The target is N-acetylmuramoyl-L-alanine amidase from Bacillota.

Target sequence: MLEPTITDYGLEFGYLEPRDVTDQIVIHHTGNPTDDDLSAEEIHESHKAQGWSGIGYHFVIRKDGTIERGRPMDTIGAHAYGENSHTIGIHVCGNFDIAEPTDAQIESCSVLVQWLALIYGLEINDATVVGHCDLMATACPGENLYRQLGKIRGKANWYEQNYNEDGEYIG

Starting nanobody, numbered sequentially along the chain: EVQLVESGGGLVQPGGSLTLSCAASGFTFSRHDMAWYRQAPGKKRELVAFIDYEGDTFYMDSVKGRFTISRDNAKNSVYLQMNSLRAEDTAVYYCAAEGARRVRSSWGQGTLVTVSS

All structures and effects on binding described here are computed, not measured.

## Mutant 1: Glu98

This mutant carries aspartate in place of Glu98, a residue of the binder's CDR3 that only grazes target Gly150. The substitution is expected to enhance affinity, and the mutant becomes the incumbent, the design on which further substitutions are made. Asp98 forms a salt bridge with target Arg153, probably because the shorter side chain positions the same charge more suitably. Other contacts shift too: binder Leu47 and Phe58 now meet target Trp158, while binder Gly99 loses its backbone hydrogen bond to Arg153.

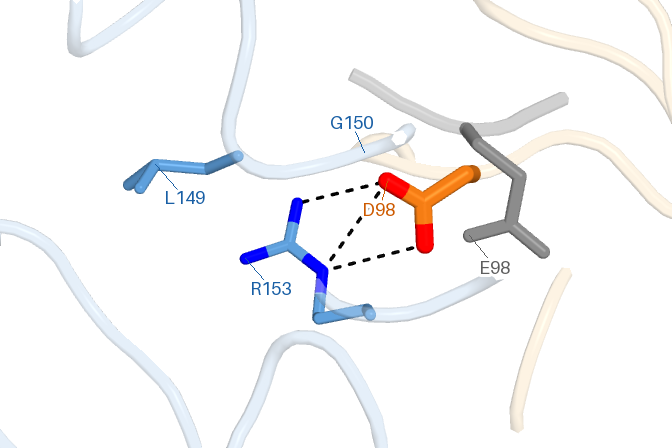
Aspartate (orange) in place of Glu98 (gray), with target Leu149, Gly150 and Arg153 in blue. Each close-up shows one of several predicted models, with close polar atoms joined by dashes; the text follows the consensus of the predictions, so the two can differ.

## Mutant 2: Tyr53

In CDR2, glutamate stands in place of Tyr53, which rests against target Arg147. A large reduction in affinity is expected, so the incumbent stays. The mutant cannot be placed reliably on the target. Although an acid could in principle pair with arginine, the flat surface of the ring appears more useful at this position.

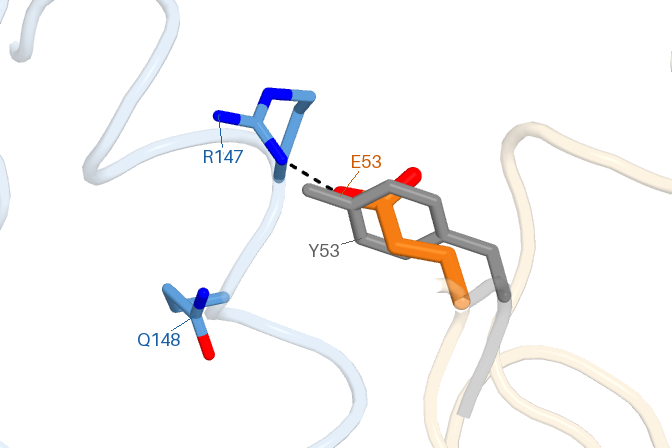
Glutamate in place of Tyr53, with target Arg147 and Gln148.

## Mutant 3: Ala100

Histidine is introduced in place of Ala100, a CDR3 residue whose backbone hydrogen-bonds to target Asp126. Expected affinity is essentially unchanged, and alanine is retained. His100 lies against target Tyr146, and binder Gly99, Arg101 and Ser105 gain backbone hydrogen bonds to the target. The contacts do not explain why these additions bring no net benefit.

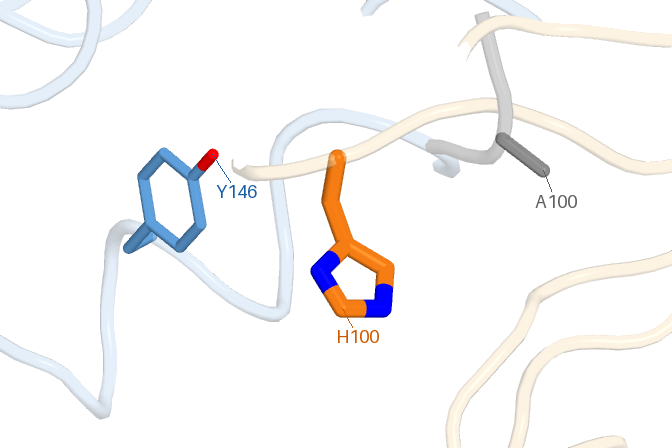
Histidine in place of Ala100 beside target Tyr146, with the old binder overlaid on the new pose.

## Mutant 4: Gly99

Binder Gly99 makes only marginal contact with target Asp126 and Arg153. Asparagine in place of this CDR3 glycine is expected to reduce affinity sharply and is not kept. Asn99 engages the target no more closely, while binder Asp33 loses its contacts with target Gly150 and Lys151, and binder Leu47 leaves target Trp158. The loop may need glycine's small size or backbone freedom to seat the rest of the interface.

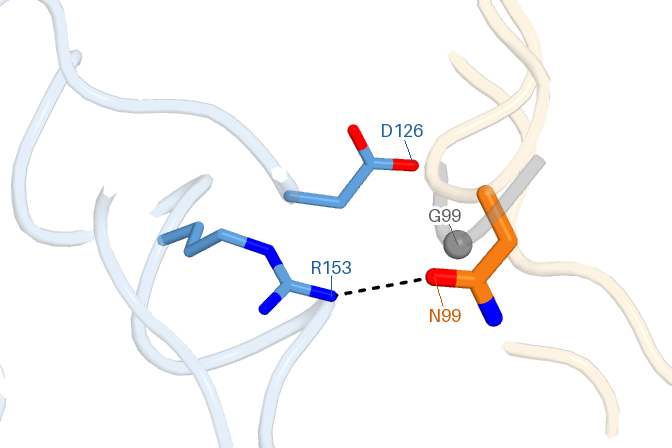
Asparagine in place of Gly99, with target Asp126 and Arg153.

## Mutant 5: Asp98

Here the binder has tryptophan in place of Asp98, the salt-bridge partner of target Arg153. Affinity is expected to fall steeply, leaving the incumbent in place. No dependable pose emerges, but the substitution removes a complementary charge, and the bulky indole probably crowds the target helix.

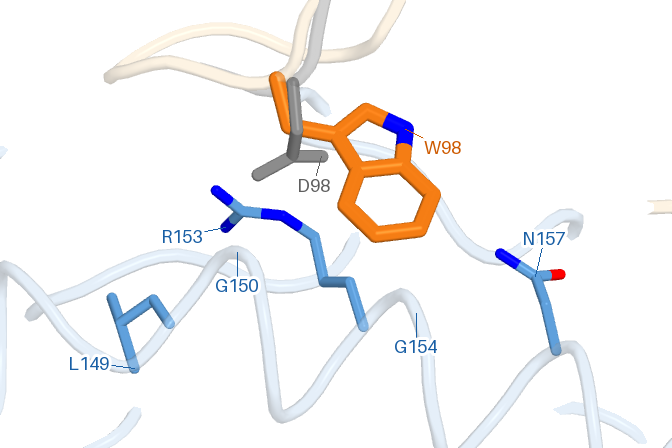
Tryptophan in place of Asp98, overlaid on the earlier pose, with target Leu149, Gly150, Arg153, Gly154 and Asn157.

## Mutant 6: Phe50

This mutant has asparagine in place of Phe50, whose ring extends from CDR2 over target Gly150, Lys151 and Gly154. It is expected to reduce affinity greatly and is set aside. Its binding geometry is uncertain. Glycines leave a flat, exposed stretch on a helix, which a phenyl ring can plausibly cover much better than a small polar amide.

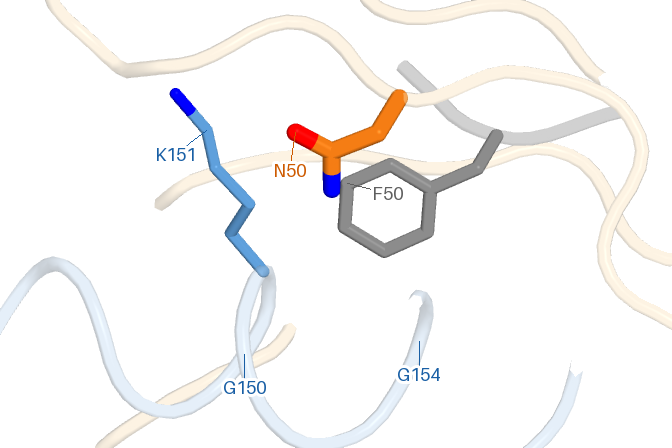
Asparagine in place of Phe50, with target Gly150, Lys151 and Gly154.

## Mutant 7: Phe50 and Asp52

Two CDR2 substitutions come together: tyrosine in place of Phe50, on the target's glycine patch, and threonine in place of Asp52, which lies against target Lys151 and forms a salt bridge with it. The pair is expected to reduce affinity severely, and neither is carried forward. No trustworthy complex is predicted. A poorly accommodated hydroxyl, the missing charge or both could be responsible.

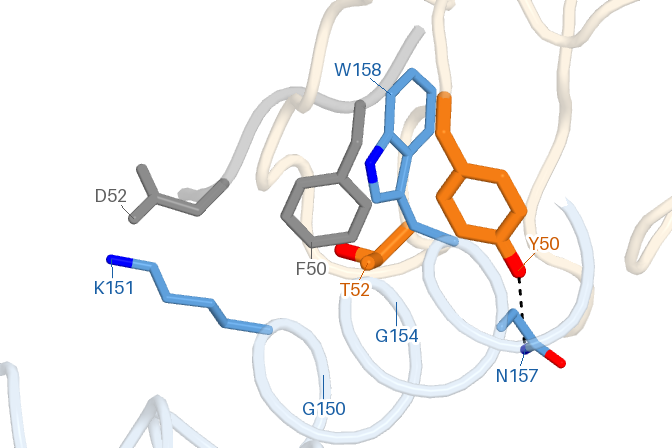
Tyrosine in place of Phe50 and threonine in place of Asp52, with target Gly150, Lys151, Gly154, Asn157 and Trp158.

## Mutant 8: Phe58

Phe58 of the binder's CDR2 contacts target Gly154, Lys155 and Trp158. With glutamine in place of Phe58, much lower affinity is expected, and the incumbent holds. The pose is unresolved, but a flexible polar side chain is likely a poor replacement for a ring that spans both the helix surface and the tryptophan.

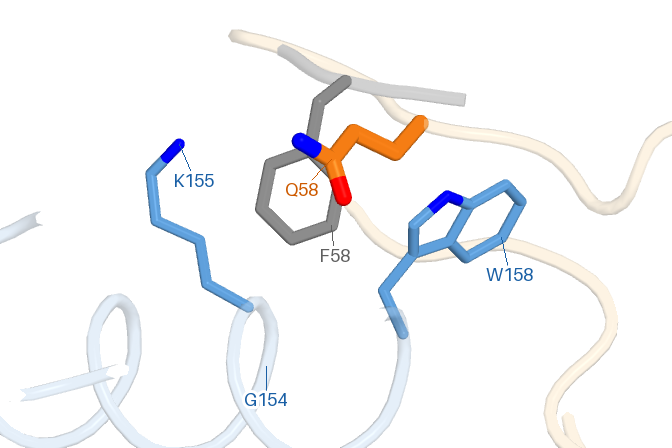
Glutamine in place of Phe58, with target Gly154, Lys155 and Trp158.

## Mutant 9: Arg31 and Ala100

This mutant combines aspartate in place of Arg31 with leucine in place of Ala100. Arg31, in CDR1, holds a positive charge near target Arg147, while Ala100 bonds through its backbone to target Asp126. Together the substitutions are expected to enhance affinity, and both enter the incumbent. Asp31 only brushes Arg147, Leu100 keeps the backbone bond, and binder Asp98 fits more closely against target Arg153. Relief of charge repulsion is a plausible cause, although neither substitution is tested alone.

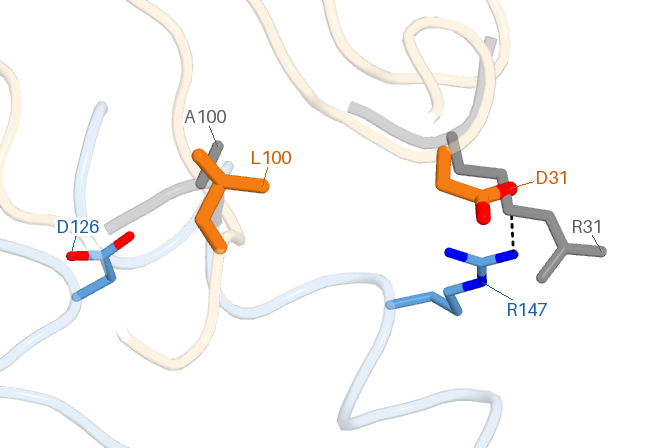
Aspartate in place of Arg31 and leucine in place of Ala100, with target Asp126 and Arg147.

## Mutant 10: Asp98

Histidine is tested in place of Asp98, which now touches target Gly150 and pairs with target Arg153, but also sits near the like charge of target Asp126. The expected result is a large loss of affinity, so aspartate stays. The mutant has no well-defined pose. Any relief of repulsion seems outweighed by loss of the salt bridge; together with the glutamate and tryptophan variants, this suggests a preference for a short acid.

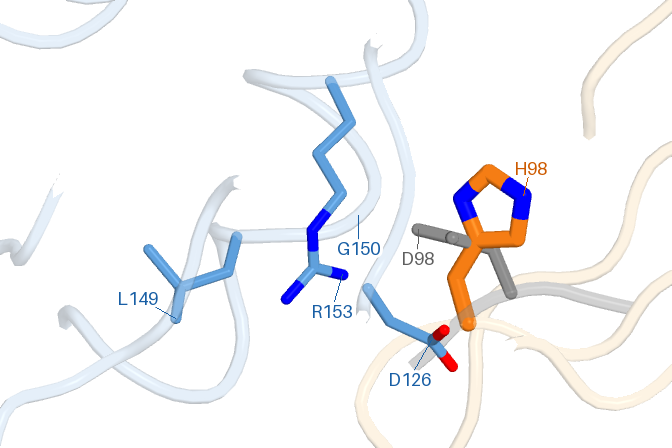
Histidine in place of Asp98, with target Asp126, Leu149, Gly150 and Arg153.

## Mutant 11: Asp33

In the binder's CDR1, Asp33 sits against target Gly150 and hydrogen-bonds to the backbone of target Lys151. Glutamine in place of Asp33 is expected to reduce affinity strongly and is not adopted. New contacts cannot be assigned with confidence. A longer, neutral side chain may fit poorly where the binder comes so close to the target's main chain.

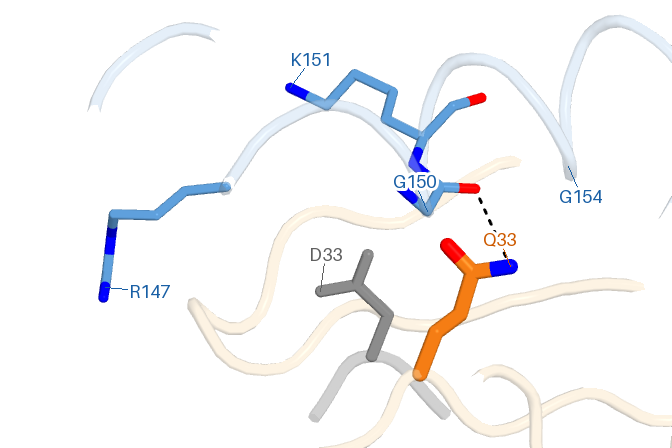
Glutamine in place of Asp33, with target Arg147, Gly150, Lys151 and Gly154.

## Mutant 12: Leu100

The binder receives phenylalanine in place of Leu100, whose contact is a backbone hydrogen bond to target Asp126. This substitution is expected to enhance affinity greatly and gives a new incumbent. Phe100 trades that bond for packing against target Tyr146 and Arg147. Binder Gly99 regains its backbone bond to target Arg153, and binder Arg101 gives up a salt bridge with target Asp134 to lie against Tyr146 and form a backbone hydrogen bond with it. Since histidine also reaches Tyr146 without benefit, albeit in an earlier background, the advantage probably lies in a larger nonpolar ring that covers Arg147 as well.

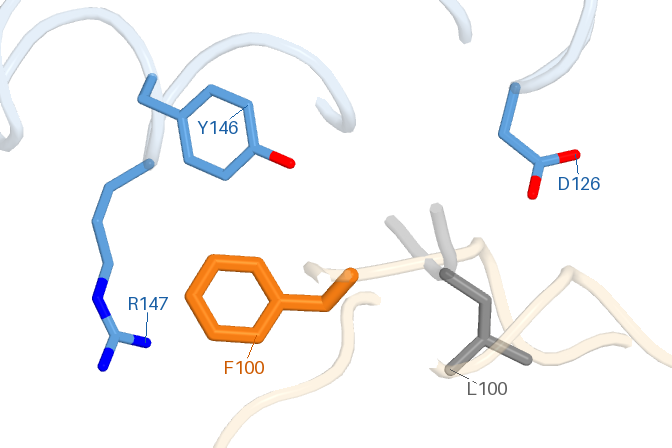
Phenylalanine in place of Leu100, with target Asp126, Tyr146 and Arg147.

## Mutant 13: Arg101

This mutant places tyrosine in place of Arg101, the CDR3 residue now engaged with target Tyr146. Reduced affinity is expected, and arginine is kept. Tyr101 preserves both the packing and the backbone hydrogen bond, so the contacts do not account for the decline. Arginine's charge may contribute at longer range.

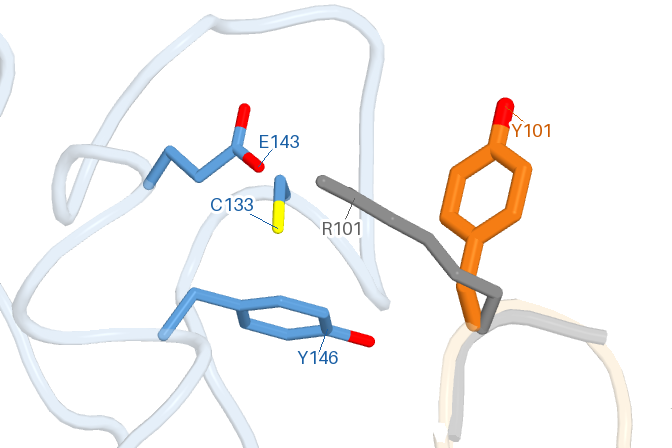
Tyrosine in place of Arg101, with target Cys133, Glu143 and Tyr146.

## Mutant 14: Asp52

Methionine is put in place of Asp52, the CDR2 acid paired with target Lys151. Expected affinity drops substantially, and the incumbent is unchanged. No reliable binding mode is found. Methionine cannot form the salt bridge, and this single substitution supports the idea that losing the acid also harms the threonine-containing double mutant.

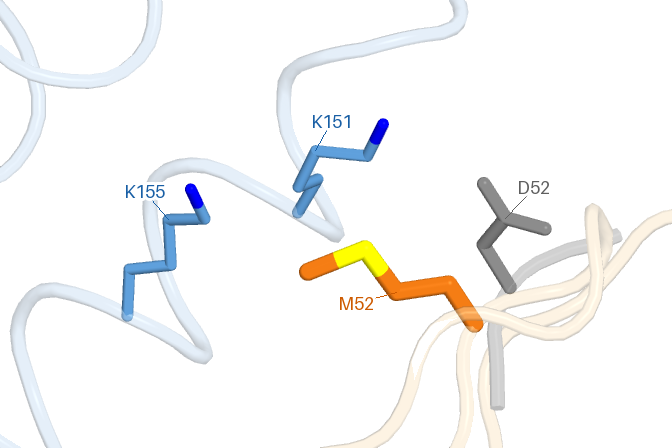
Methionine in place of Asp52, with target Lys151 and Lys155.

## Mutant 15: Asp33 and Phe58

Threonine in place of Asp33 accompanies valine in place of Phe58. In the incumbent, Asp33 contacts target Gly150 and Lys151, and Phe58 spans target Gly154, Lys155 and Trp158. The combination is expected to reduce affinity heavily and is dropped. Thr33 still touches Gly150 but lacks the hydrogen bond to Lys151, and Val58 reaches only Trp158. Binder Phe50 also exchanges contact with Gly150 for Lys155. Poorer coverage of the helix is the likely cause, though each substitution's share is unknown.

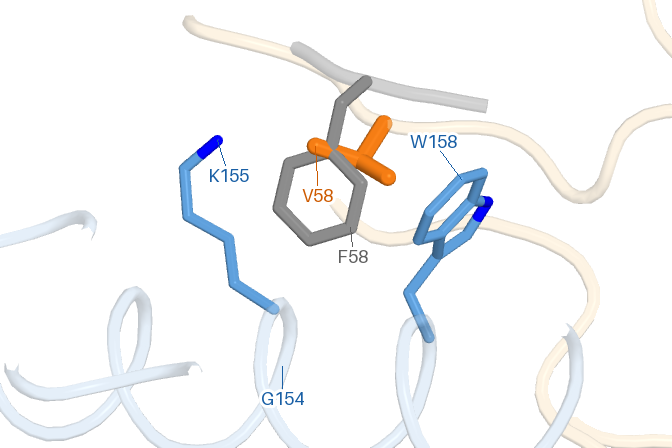
Valine in place of Phe58, with target Gly154, Lys155 and Trp158.

## Mutant 16: Arg104

Arg104 in the binder's CDR3 forms a salt bridge with target Asp126. For serine in place of Arg104, a major reduction in affinity is expected, so the incumbent stands. Ser104 makes no consistent contact with the target. Binder Gly99 also loses its bond to target Arg153, and binder Phe100 leaves target Tyr146 and Arg147, suggesting that the salt bridge anchors much of the loop.

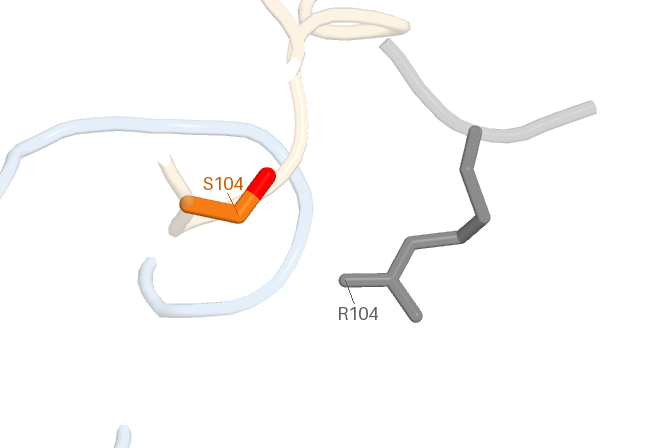
Serine in place of Arg104, with the old binder overlaid on the new pose and no target residue near enough to draw.

## Mutant 17: Gly99 and Arg101

This mutant has serine in place of Gly99 and methionine in place of Arg101. The original residues make backbone hydrogen bonds to target Arg153 and Tyr146, respectively, and Arg101 also leans on that tyrosine. The pair is expected to reduce affinity considerably, and neither is retained. Both bonds disappear: Ser99 scarcely reaches target Gly150, and Met101 lies against target Asp126. The asparagine mutant makes loss of glycine a plausible cause, but methionine may also contribute.

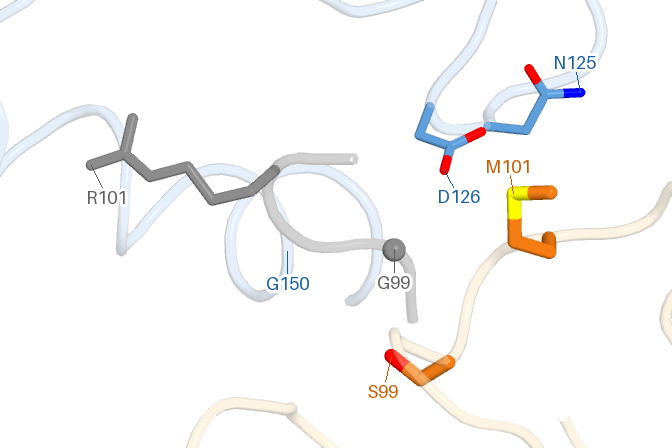
Serine in place of Gly99 and methionine in place of Arg101, with target Asn125, Asp126 and Gly150 and the old binder overlaid on the new pose.

## Final design and target preferences

Mutant 12 is the best design overall, with a confidently predicted interface and much higher expected affinity than the start. It carries aspartate in place of Arg31, aspartate in place of Glu98 and phenylalanine in place of Ala100.

Final sequence: EVQLVESGGGLVQPGGSLTLSCAASGFTFSDHDMAWYRQAPGKKRELVAFIDYEGDTFYMDSVKGRFTISRDNAKNSVYLQMNSLRAEDTAVYYCAADGFRRVRSSWGQGTLVTVSS

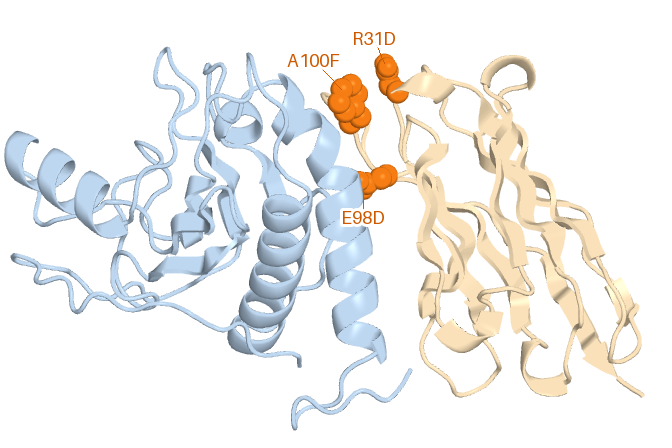
The final complex, with the target in pale blue, the binder in pale orange and side chains that differ from the start as orange spheres.

The predictions favor aromatic coverage of the target helix from Tyr146 to Trp158. Binder Phe50 and Phe58 cover the stretch around target Gly150 and Gly154, binder Tyr53 meets target Arg147, and binder Phe100 spans target Tyr146 and Arg147. Binder Leu47, Tyr59 and Asp61 add hydrogen bonds to target Gln161, Trp158 and Tyr169, respectively, although their side-chain preferences are untested.

They also favor complementary charges around these rings. In the final model, binder Asp31 pairs with target Arg147, binder Asp52 and Asp56 with target Lys151, binder Asp98 with target Arg153, and binder Arg104 with target Asp126. Among the residues tried, aspartate is preferred at binder position 33, glycine at 99 and arginine at 101.

On the predicted evidence, a binder should avoid polar, nonaromatic replacements at positions 50, 53 and 58, longer or uncharged replacements for the aspartates at 33, 52 and 98, a side chain at 99, loss of the arginine at 104 and, probably, a positive charge at 31.